# Substitutions in an antibody Fv against a bacterial molybdopterin synthase sulfur carrier subunit

A tyrosine on a helix of the target, the bacterial molybdopterin synthase sulfur carrier subunit, met both chains of the starting Fv. The rest of the site consisted mostly of strands and loops bearing hydrophobic residues, histidines and acidic side chains. All structures and binding effects here were predicted by computation, not determined experimentally.

Target sequence: MAIVFIPYVLRKYCDNKSIVEINASNLGELIENLKKLYPGTKAHIIEDGAIKPGVAAVVNHTTTTKGLLEKIDQDSEIHFINAVSGGIS

Starting Fv: VH: EVQLVESGGGLVQPGGSLRLSCAASGFNFSDSVIHWVRQAPGKGLEWVASIDADAGVASYADSVKGRFTISADTSKNTAYLQMNSLRAEDTAVYYCARVKAYRLGKNYISEGIFDYWGQGTLVTVSS VL: DIQMTQSPSSLSASVGDRVTITCRASQSIRDRLAWYQQKPGKAPKLLIYSASILQSGVPSRFSGSRSGTDFTLTISSLQPEDFATYYCQQYLKEPFTFGQGTKVEIK

Predicted starting complex, target first:
Amino acid sequence: MAIVFIPYVLRKYCDNKSIVEINASNLGELIENLKKLYPGTKAHIIEDGAIKPGVAAVVNHTTTTKGLLEKIDQDSEIHFINAVSGGIS
Amino acid sequence: EVQLVESGGGLVQPGGSLRLSCAASGFNFSDSVIHWVRQAPGKGLEWVASIDADAGVASYADSVKGRFTISADTSKNTAYLQMNSLRAEDTAVYYCARVKAYRLGKNYISEGIFDYWGQGTLVTVSS
Amino acid sequence: DIQMTQSPSSLSASVGDRVTITCRASQSIRDRLAWYQQKPGKAPKLLIYSASILQSGVPSRFSGSRSGTDFTLTISSLQPEDFATYYCQQYLKEPFTFGQGTKVEIK
């Protein structure tokens, strides 16, 4: 199953889990299956049928270029991060 | 230039309280995740707590939940560990550590690897 | 919680020896394994992350490898400064957990 790394701000919707395992063939399906397991999560990721402004989806260390159509397999690793943050460390 | 300096350790009786500080410099504290990791004398390492300094969101090990509170003051570049209801098994050197971050374009991904550690501060809980 | 079983708990070796330390995870952690070195009275130092990637500034005599849930730290030619305690750590999911440590001593 693909692994979703849960950002700190979403932990309260995911029983405080740091990761969640999801079966999906693309990012859109992954987010929908995440919502089914943890209601409230999709609303913080999706707006108007697309990834929210200010959220970046990272699949296997690459920011998505295909949005919700981005392919997911059992080796995939997904992060949802703040896209508008200019911070460095 | 990255530095983390712990302070506030000492001798305290069981049931007592103590507040540890972790003063940070040489990096953007407000974009960082800070962890506390402890080591009992002659023992291994145990993760204690973490805080996302910007979001103010904390996570705790089961052994300290309800007794310890981690916090961050971004204006002072300092993380804190408030330890209440202390027990003999809390006796340890307490380290604060910074999480290693990976750059991805203009964004960062943080994972639970500790690339910089403070020197540690000793907490002794004894009658 | 993911348990990390480290072996041996201690070993004695001479300068120039090849040293191997193993760590087993109780479940899959993918490549999310780090190795730390700790000398007495000092904080741990990150050596390896992602199972096999050397942290900047770490000598090339250190290497890491993975086979499933079994992980190995190798020191190809032990130096005097390498006598220390070594810890593995999983960082796939919280709580982050450490092996019990391997003390490498001078023979």

The prefixes H: and L: mark the binder's heavy and light chains, each numbered sequentially, and unprefixed residues belong to the target. Each mutant was built from and compared with the baseline, the best design at that point.

## H:Tyr108→Arg

Modelled with the target, the H:Tyr108→Arg mutant seemed no different as a binder and was not retained. In CDR-H3, the tyrosine had rested against Gly87 and Ile88, whereas arginine only grazed Ile81. L:Arg32 gained contact with Phe5. The tyrosine's packing appeared dispensable or readily offset.

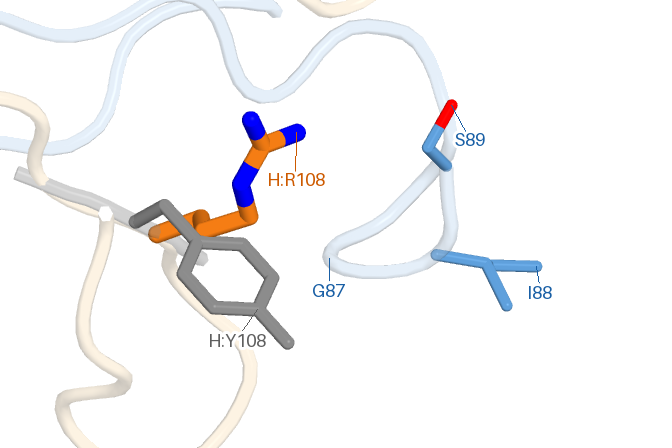
H:Tyr108→Arg beside Gly87, Ile88 and Ser89, with the old side chain gray, the new one orange and target residues blue. In every panel, a dashed line is a polar contact in that particular model; the discussion ignores those that don't recur across predictions.

## H:Lys106→Ser + L:Arg30→Thr + L:Lys93→Asp

In this mutant, predicted recognition of the target was far poorer, and no reliable complex emerged. L:Arg30, in CDR-L1, had formed a salt bridge with Glu77 and hydrogen bonds to the backbone of Met1, Gln74, Asp75 and Ser76. L:Lys93 had lain against Ile19, while H:Lys106 had only brushed Ala83 and Gly87. Short, neutral threonine probably could not sustain the arginine's network, although the substitutions were not separated.

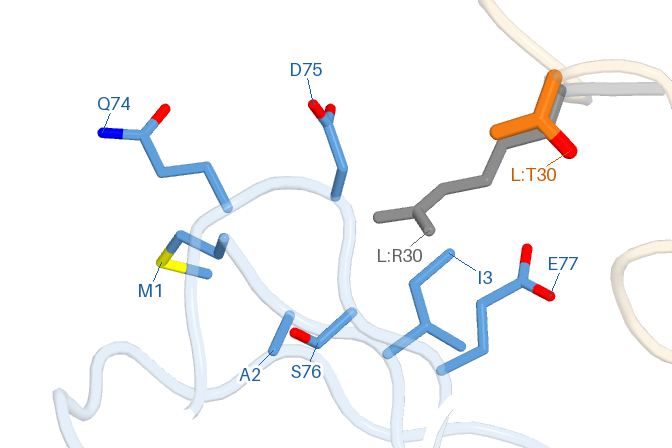
L:Arg30→Thr, superimposed on the baseline pose, near Met1, Gln74, Asp75, Ser76 and Glu77.

## H:Arg103→Phe + H:Tyr108→Met + L:Arg30→Tyr

With these substitutions, the binder was predicted to hold the target much less firmly and could not be placed with confidence. H:Arg103 had made no persistent contact, and H:Tyr108 had already tolerated one replacement. Suspicion therefore fell on L:Tyr30, whose ring offers neither a positive charge for Glu77 nor arginine's array of hydrogen-bond donors.

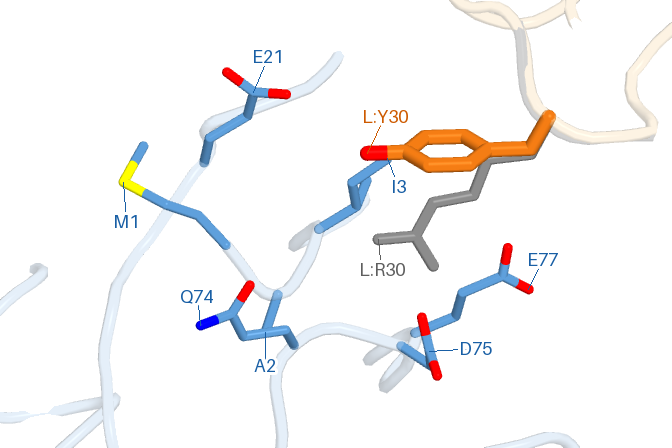
L:Arg30→Tyr, superimposed on the baseline pose, near Met1, Ile3, Asp75 and Glu77.

## H:Tyr102→Ile + H:Asn107→Gly

This CDR-H3 pair yielded a binder expected to grip the target more firmly, and it became the baseline. Neither residue at H:102 engaged the target steadily, and glycine only skimmed Ile81, against which H:Asn107 had packed. The contacts did not explain the gain. Glycine may have eased the loop's conformation, but neither substitution was tested alone.

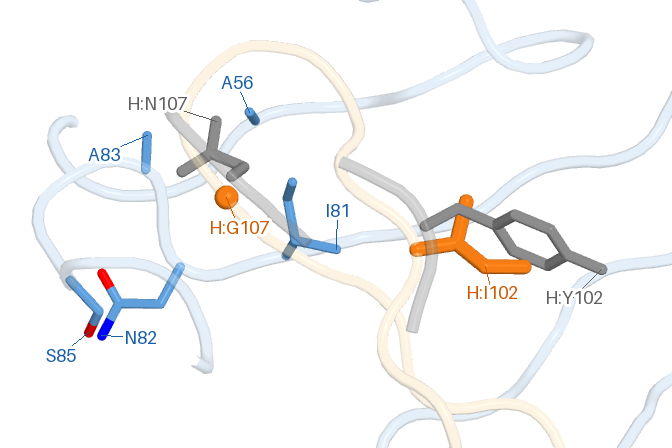
H:Tyr102→Ile + H:Asn107→Gly, shown with Ile81, Asn82 and Ala83.

## H:Val57→Thr + H:Leu104→Pro

In the modelled complex, this mutant appeared to be a much weaker binder. H:Thr57, in CDR-H2, kept valine's contact with Tyr8 and added a hydrogen bond to its backbone. In CDR-H3, H:Leu104 had covered Val58 and His61, but proline scarcely reached Ile81. The pose shifted: H:Arg103 met His61, H:Tyr108 met Val58 and His79, and H:Ile109 left His79. Proline's short reach and constrained backbone were the likelier cause, though the threonine could not be excluded.

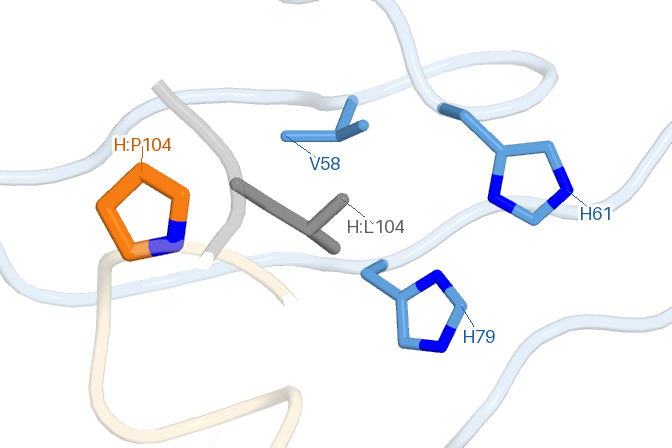
H:Leu104→Pro, shown with Val58, His61 and His79.

## H:Ser32→Asp

In the H:Ser32→Asp mutant, computed recognition was essentially unchanged, and the baseline stood. Neither side chain at this CDR-H1 position made lasting contact with the target, so the added charge presumably had little to act on.

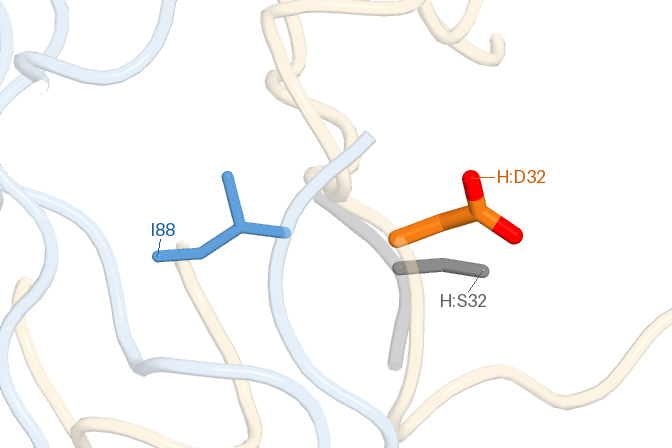
H:Ser32→Asp, shown with Ile88.

## L:Arg32→His

With L:Arg32→His, the binder was predicted to hold the target more firmly, and the substitution was carried forward. The CDR-L1 arginine had formed a salt bridge with Glu77. Histidine hydrogen-bonded to that glutamate and packed against both it and Phe5. Hydrogen bonds seen in the starting complex also returned, from L:Arg30 to the Met1 backbone and between L:Glu94 and Tyr8. A compact polar ring seemed to suit these adjoining aromatic and acidic residues, perhaps because L:Arg30 already supplied a countercharge.

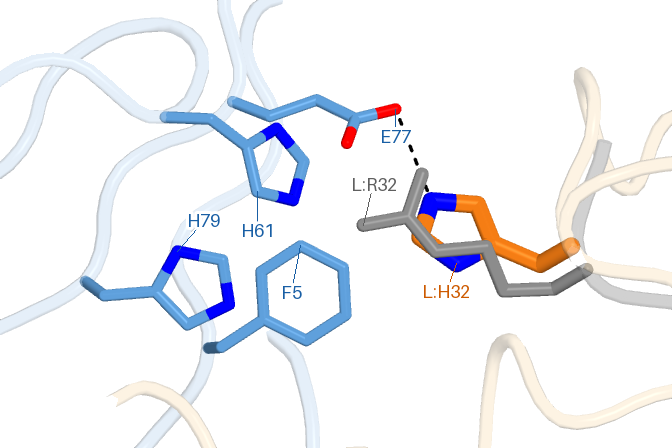
L:Arg32→His, shown with Phe5, His61, Glu77 and His79.

## H:Glu111→Ile

H:Glu111→Ile gave a binder with a weaker predicted grip than the baseline. The CDR-H3 glutamate had lightly touched His61 and His79, whereas isoleucine found no steady partner. H:Ile109 also lost His61, and L:Leu92 lost Ile3. A carboxylate probably complemented the histidines in a way that a branched hydrocarbon could not.

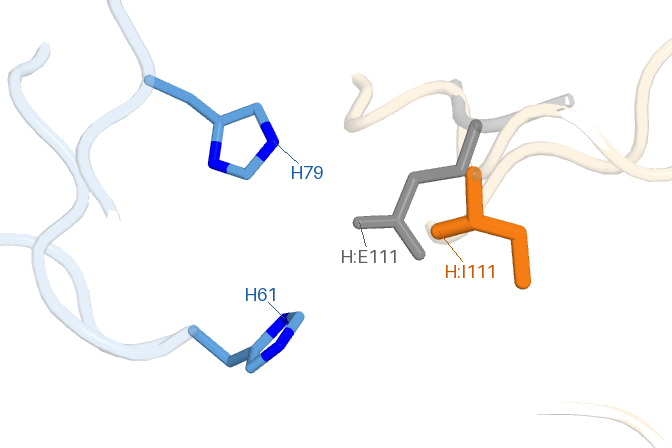
H:Glu111→Ile, shown with His61 and His79.

## H:Ile109→Val

As modelled, the H:Ile109→Val mutant seemed a weaker binder. Isoleucine in this CDR-H3 position had spanned His61 and His79, but valine, one carbon smaller, reached only His79. H:Leu104 gained contact with His79, while H:Ser50 and L:Glu94 lost their hydrogen bonds to Tyr8. The smaller side chain may have altered how the Fv sat across the site.

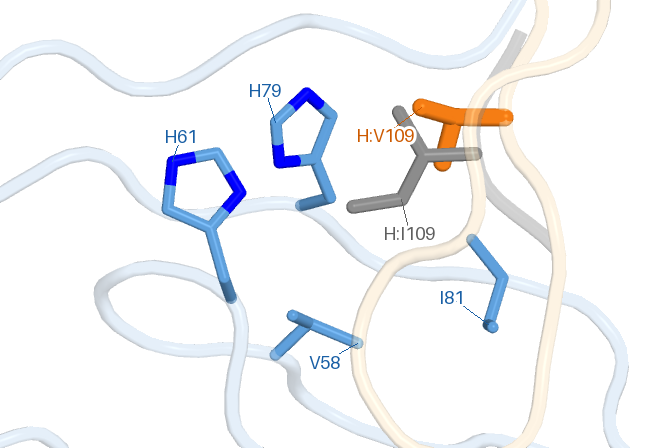
H:Ile109→Val, shown with Val58, His61, His79 and Ile81.

## L:Arg30→Gly

In the L:Arg30→Gly mutant, predicted recognition was far poorer, with no dependable binding mode. Glycine removed the side chain that had paired with Glu77, bonded to the target backbone and lain against Ile3 and Asp75. This single substitution supported the inference that losing L:Arg30 had harmed the earlier threonine and tyrosine mutants.

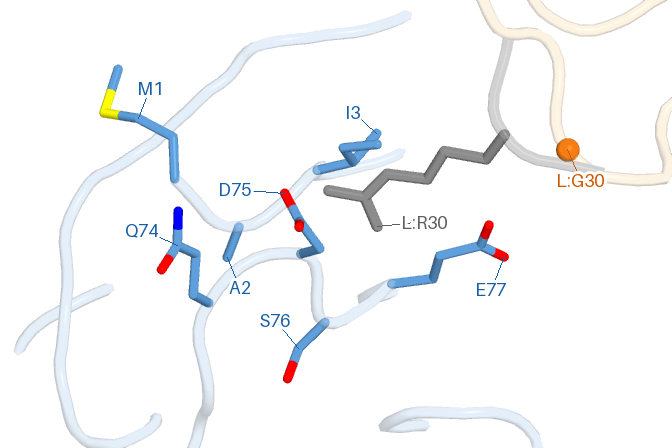
L:Arg30→Gly, shown with Met1, Ile3, Gln74, Asp75, Ser76 and Glu77.

## L:Leu92→Lys

With L:Leu92→Lys, the binder was expected to hold the target far less firmly, and its placement became uncertain. The CDR-L3 leucine had nestled against Ile3, Phe5 and Ile19, a hydrophobic patch on the target's strands. Burying a charged amine there would probably cost hydration with little in return.

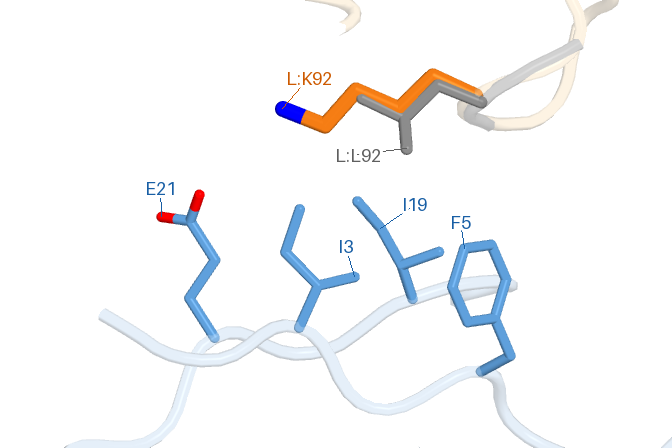
L:Leu92→Lys, superimposed on the baseline pose, near Ile3, Phe5, Ile19 and Glu21.

## H:Arg103→Leu + H:Tyr108→Asn + L:Leu92→Trp

This combination yielded a binder with a much looser computed grip. Position H:103 still lacked steady contact, and H:Asn108 grazed Ile81 as the baseline's tyrosine had. L:Trp92 kept leucine's contacts with Ile3, Phe5 and Ile19, but L:Arg30 lost its packing against Ile3 and its bonds to the Met1 and Gln74 backbone. The bulky indole may have displaced the arginine, although the heavy-chain substitutions could have contributed.

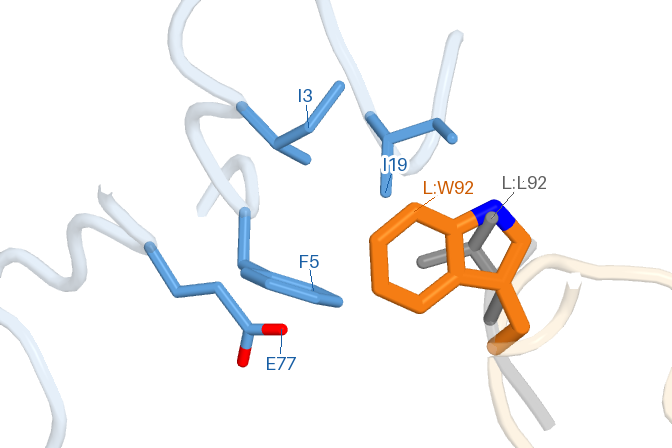
L:Leu92→Trp, shown with Ile3, Phe5, Ile19 and Glu77.

## H:Asp52→Glu + L:Arg30→Gln + L:Leu92→Pro

Modelled with the target, this mutant appeared far weaker as a binder and adopted no trustworthy pose. H:Asp52, in CDR-H2, had bordered Tyr8, and the effect of lengthening it could not be separated. Glutamine lacked the charge L:Arg30 had offered Glu77, and proline lacked the reach of L:Leu92 over the hydrophobic patch. Either light-chain change might have sufficed, given the single mutants at those positions.

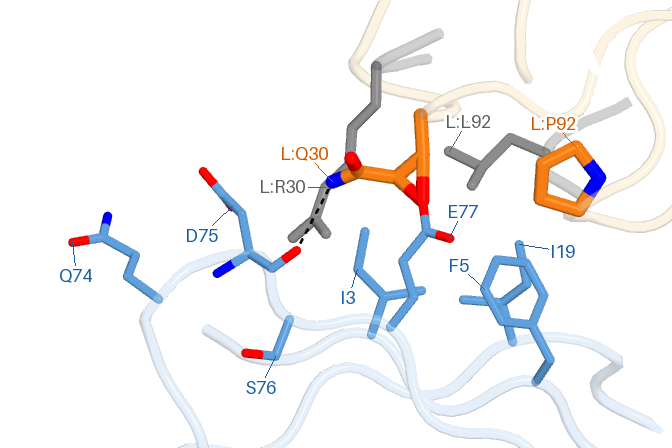
L:Arg30→Gln + L:Leu92→Pro, shown with Ile3, Phe5, Ile19, Asp75 and Glu77.

## H:Ala53→Val + H:Asp54→Ser + H:Val99→Asp

In this mutant, predicted recognition was better, and all three substitutions were kept. None of these positions, H:53 and H:54 in CDR-H2 or H:99 in CDR-H3, touched the target steadily before or after. The H:Ser50 bond to Tyr8 and the H:Ile109 contact with His61 were lost, suggesting that neither was essential. The contacts left the gain unexplained, though an indirect effect on loop shape was possible.

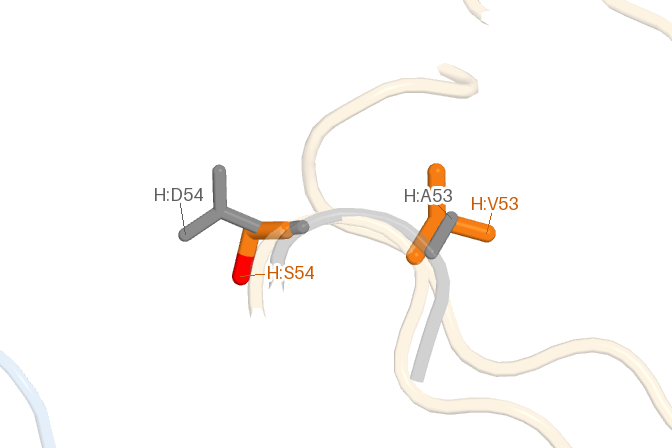
H:Ala53→Val + H:Asp54→Ser, with no target residue near enough to be drawn.

## L:Lys93→Arg

L:Lys93→Arg produced a binder predicted to grip about as firmly as the baseline, and it was not adopted. Both side chains at this CDR-L3 position lay against Ile19, presumably through the aliphatic stem they share.

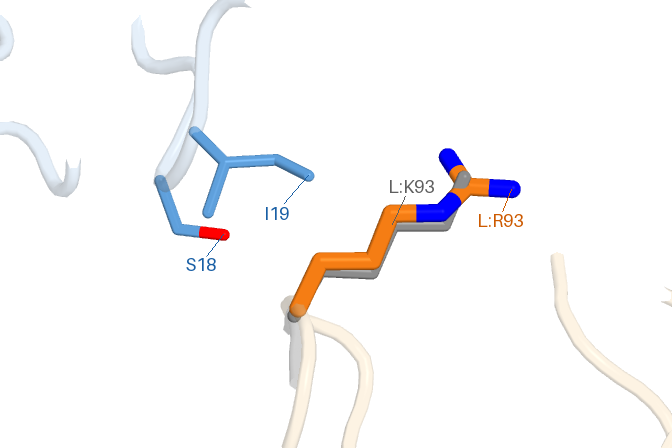
L:Lys93→Arg, shown with Ser18 and Ile19.

## The resulting design

The best design combined H:Ala53→Val + H:Asp54→Ser + H:Val99→Asp + H:Tyr102→Ile + H:Asn107→Gly + L:Arg32→His. It was predicted to bind far better than the starting Fv, with a confidently modelled interface.

Final Fv: VH: EVQLVESGGGLVQPGGSLRLSCAASGFNFSDSVIHWVRQAPGKGLEWVASIDVSAGVASYADSVKGRFTISADTSKNTAYLQMNSLRAEDTAVYYCARDKAIRLGKGYISEGIFDYWGQGTLVTVSS VL: DIQMTQSPSSLSASVGDRVTITCRASQSIRDHLAWYQQKPGKAPKLLIYSASILQSGVPSRFSGSRSGTDFTLTISSLQPEDFATYYCQQYLKEPFTFGQGTKVEIK

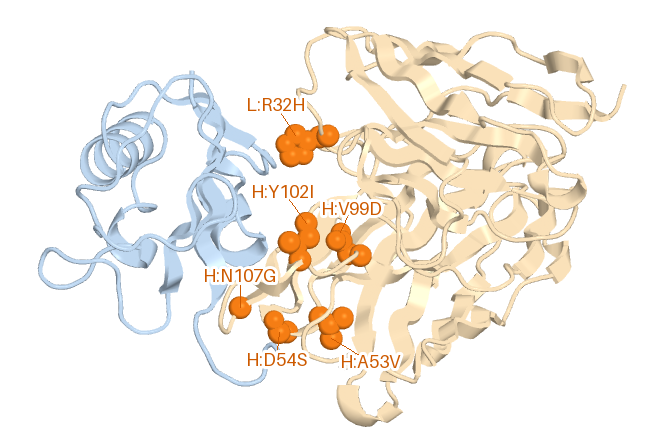
The final complex, with the target pale blue, the binder pale orange and side chains that differ from the start as orange spheres.

## What the predictions favored

The clearest preferences lay in the light chain. The predictions favored arginine at L:30, joining Glu77 to the backbone of Met1 and Gln74 through Ser76, and a medium-sized hydrophobic residue, leucine, at L:92 against Phe5 and Ile19. At L:32, histidine was preferred to arginine beside Phe5 and Glu77, while L:93 accepted either lysine or arginine.

In CDR-H3, they favored isoleucine over valine at H:109 and, less certainly, leucine at H:104, together covering Val58, His61 and His79. Glutamate was preferred at H:111, where it ultimately hydrogen-bonded to His61. Tyr8 remained enclosed by H:Val33, H:Asp52 and H:Val57 and bonded to L:Glu94, which also paired with Arg11, although none of these positions was varied alone. Further gains came from grouped substitutions in heavy-chain loop positions with little or no target contact.

The changes to avoid, by these predictions, were replacing L:Arg30, putting lysine at L:92, shortening H:Ile109 and making H:111 hydrophobic. Tryptophan or proline at L:92 and proline at H:104 were also suspect, on the evidence of combined mutants only.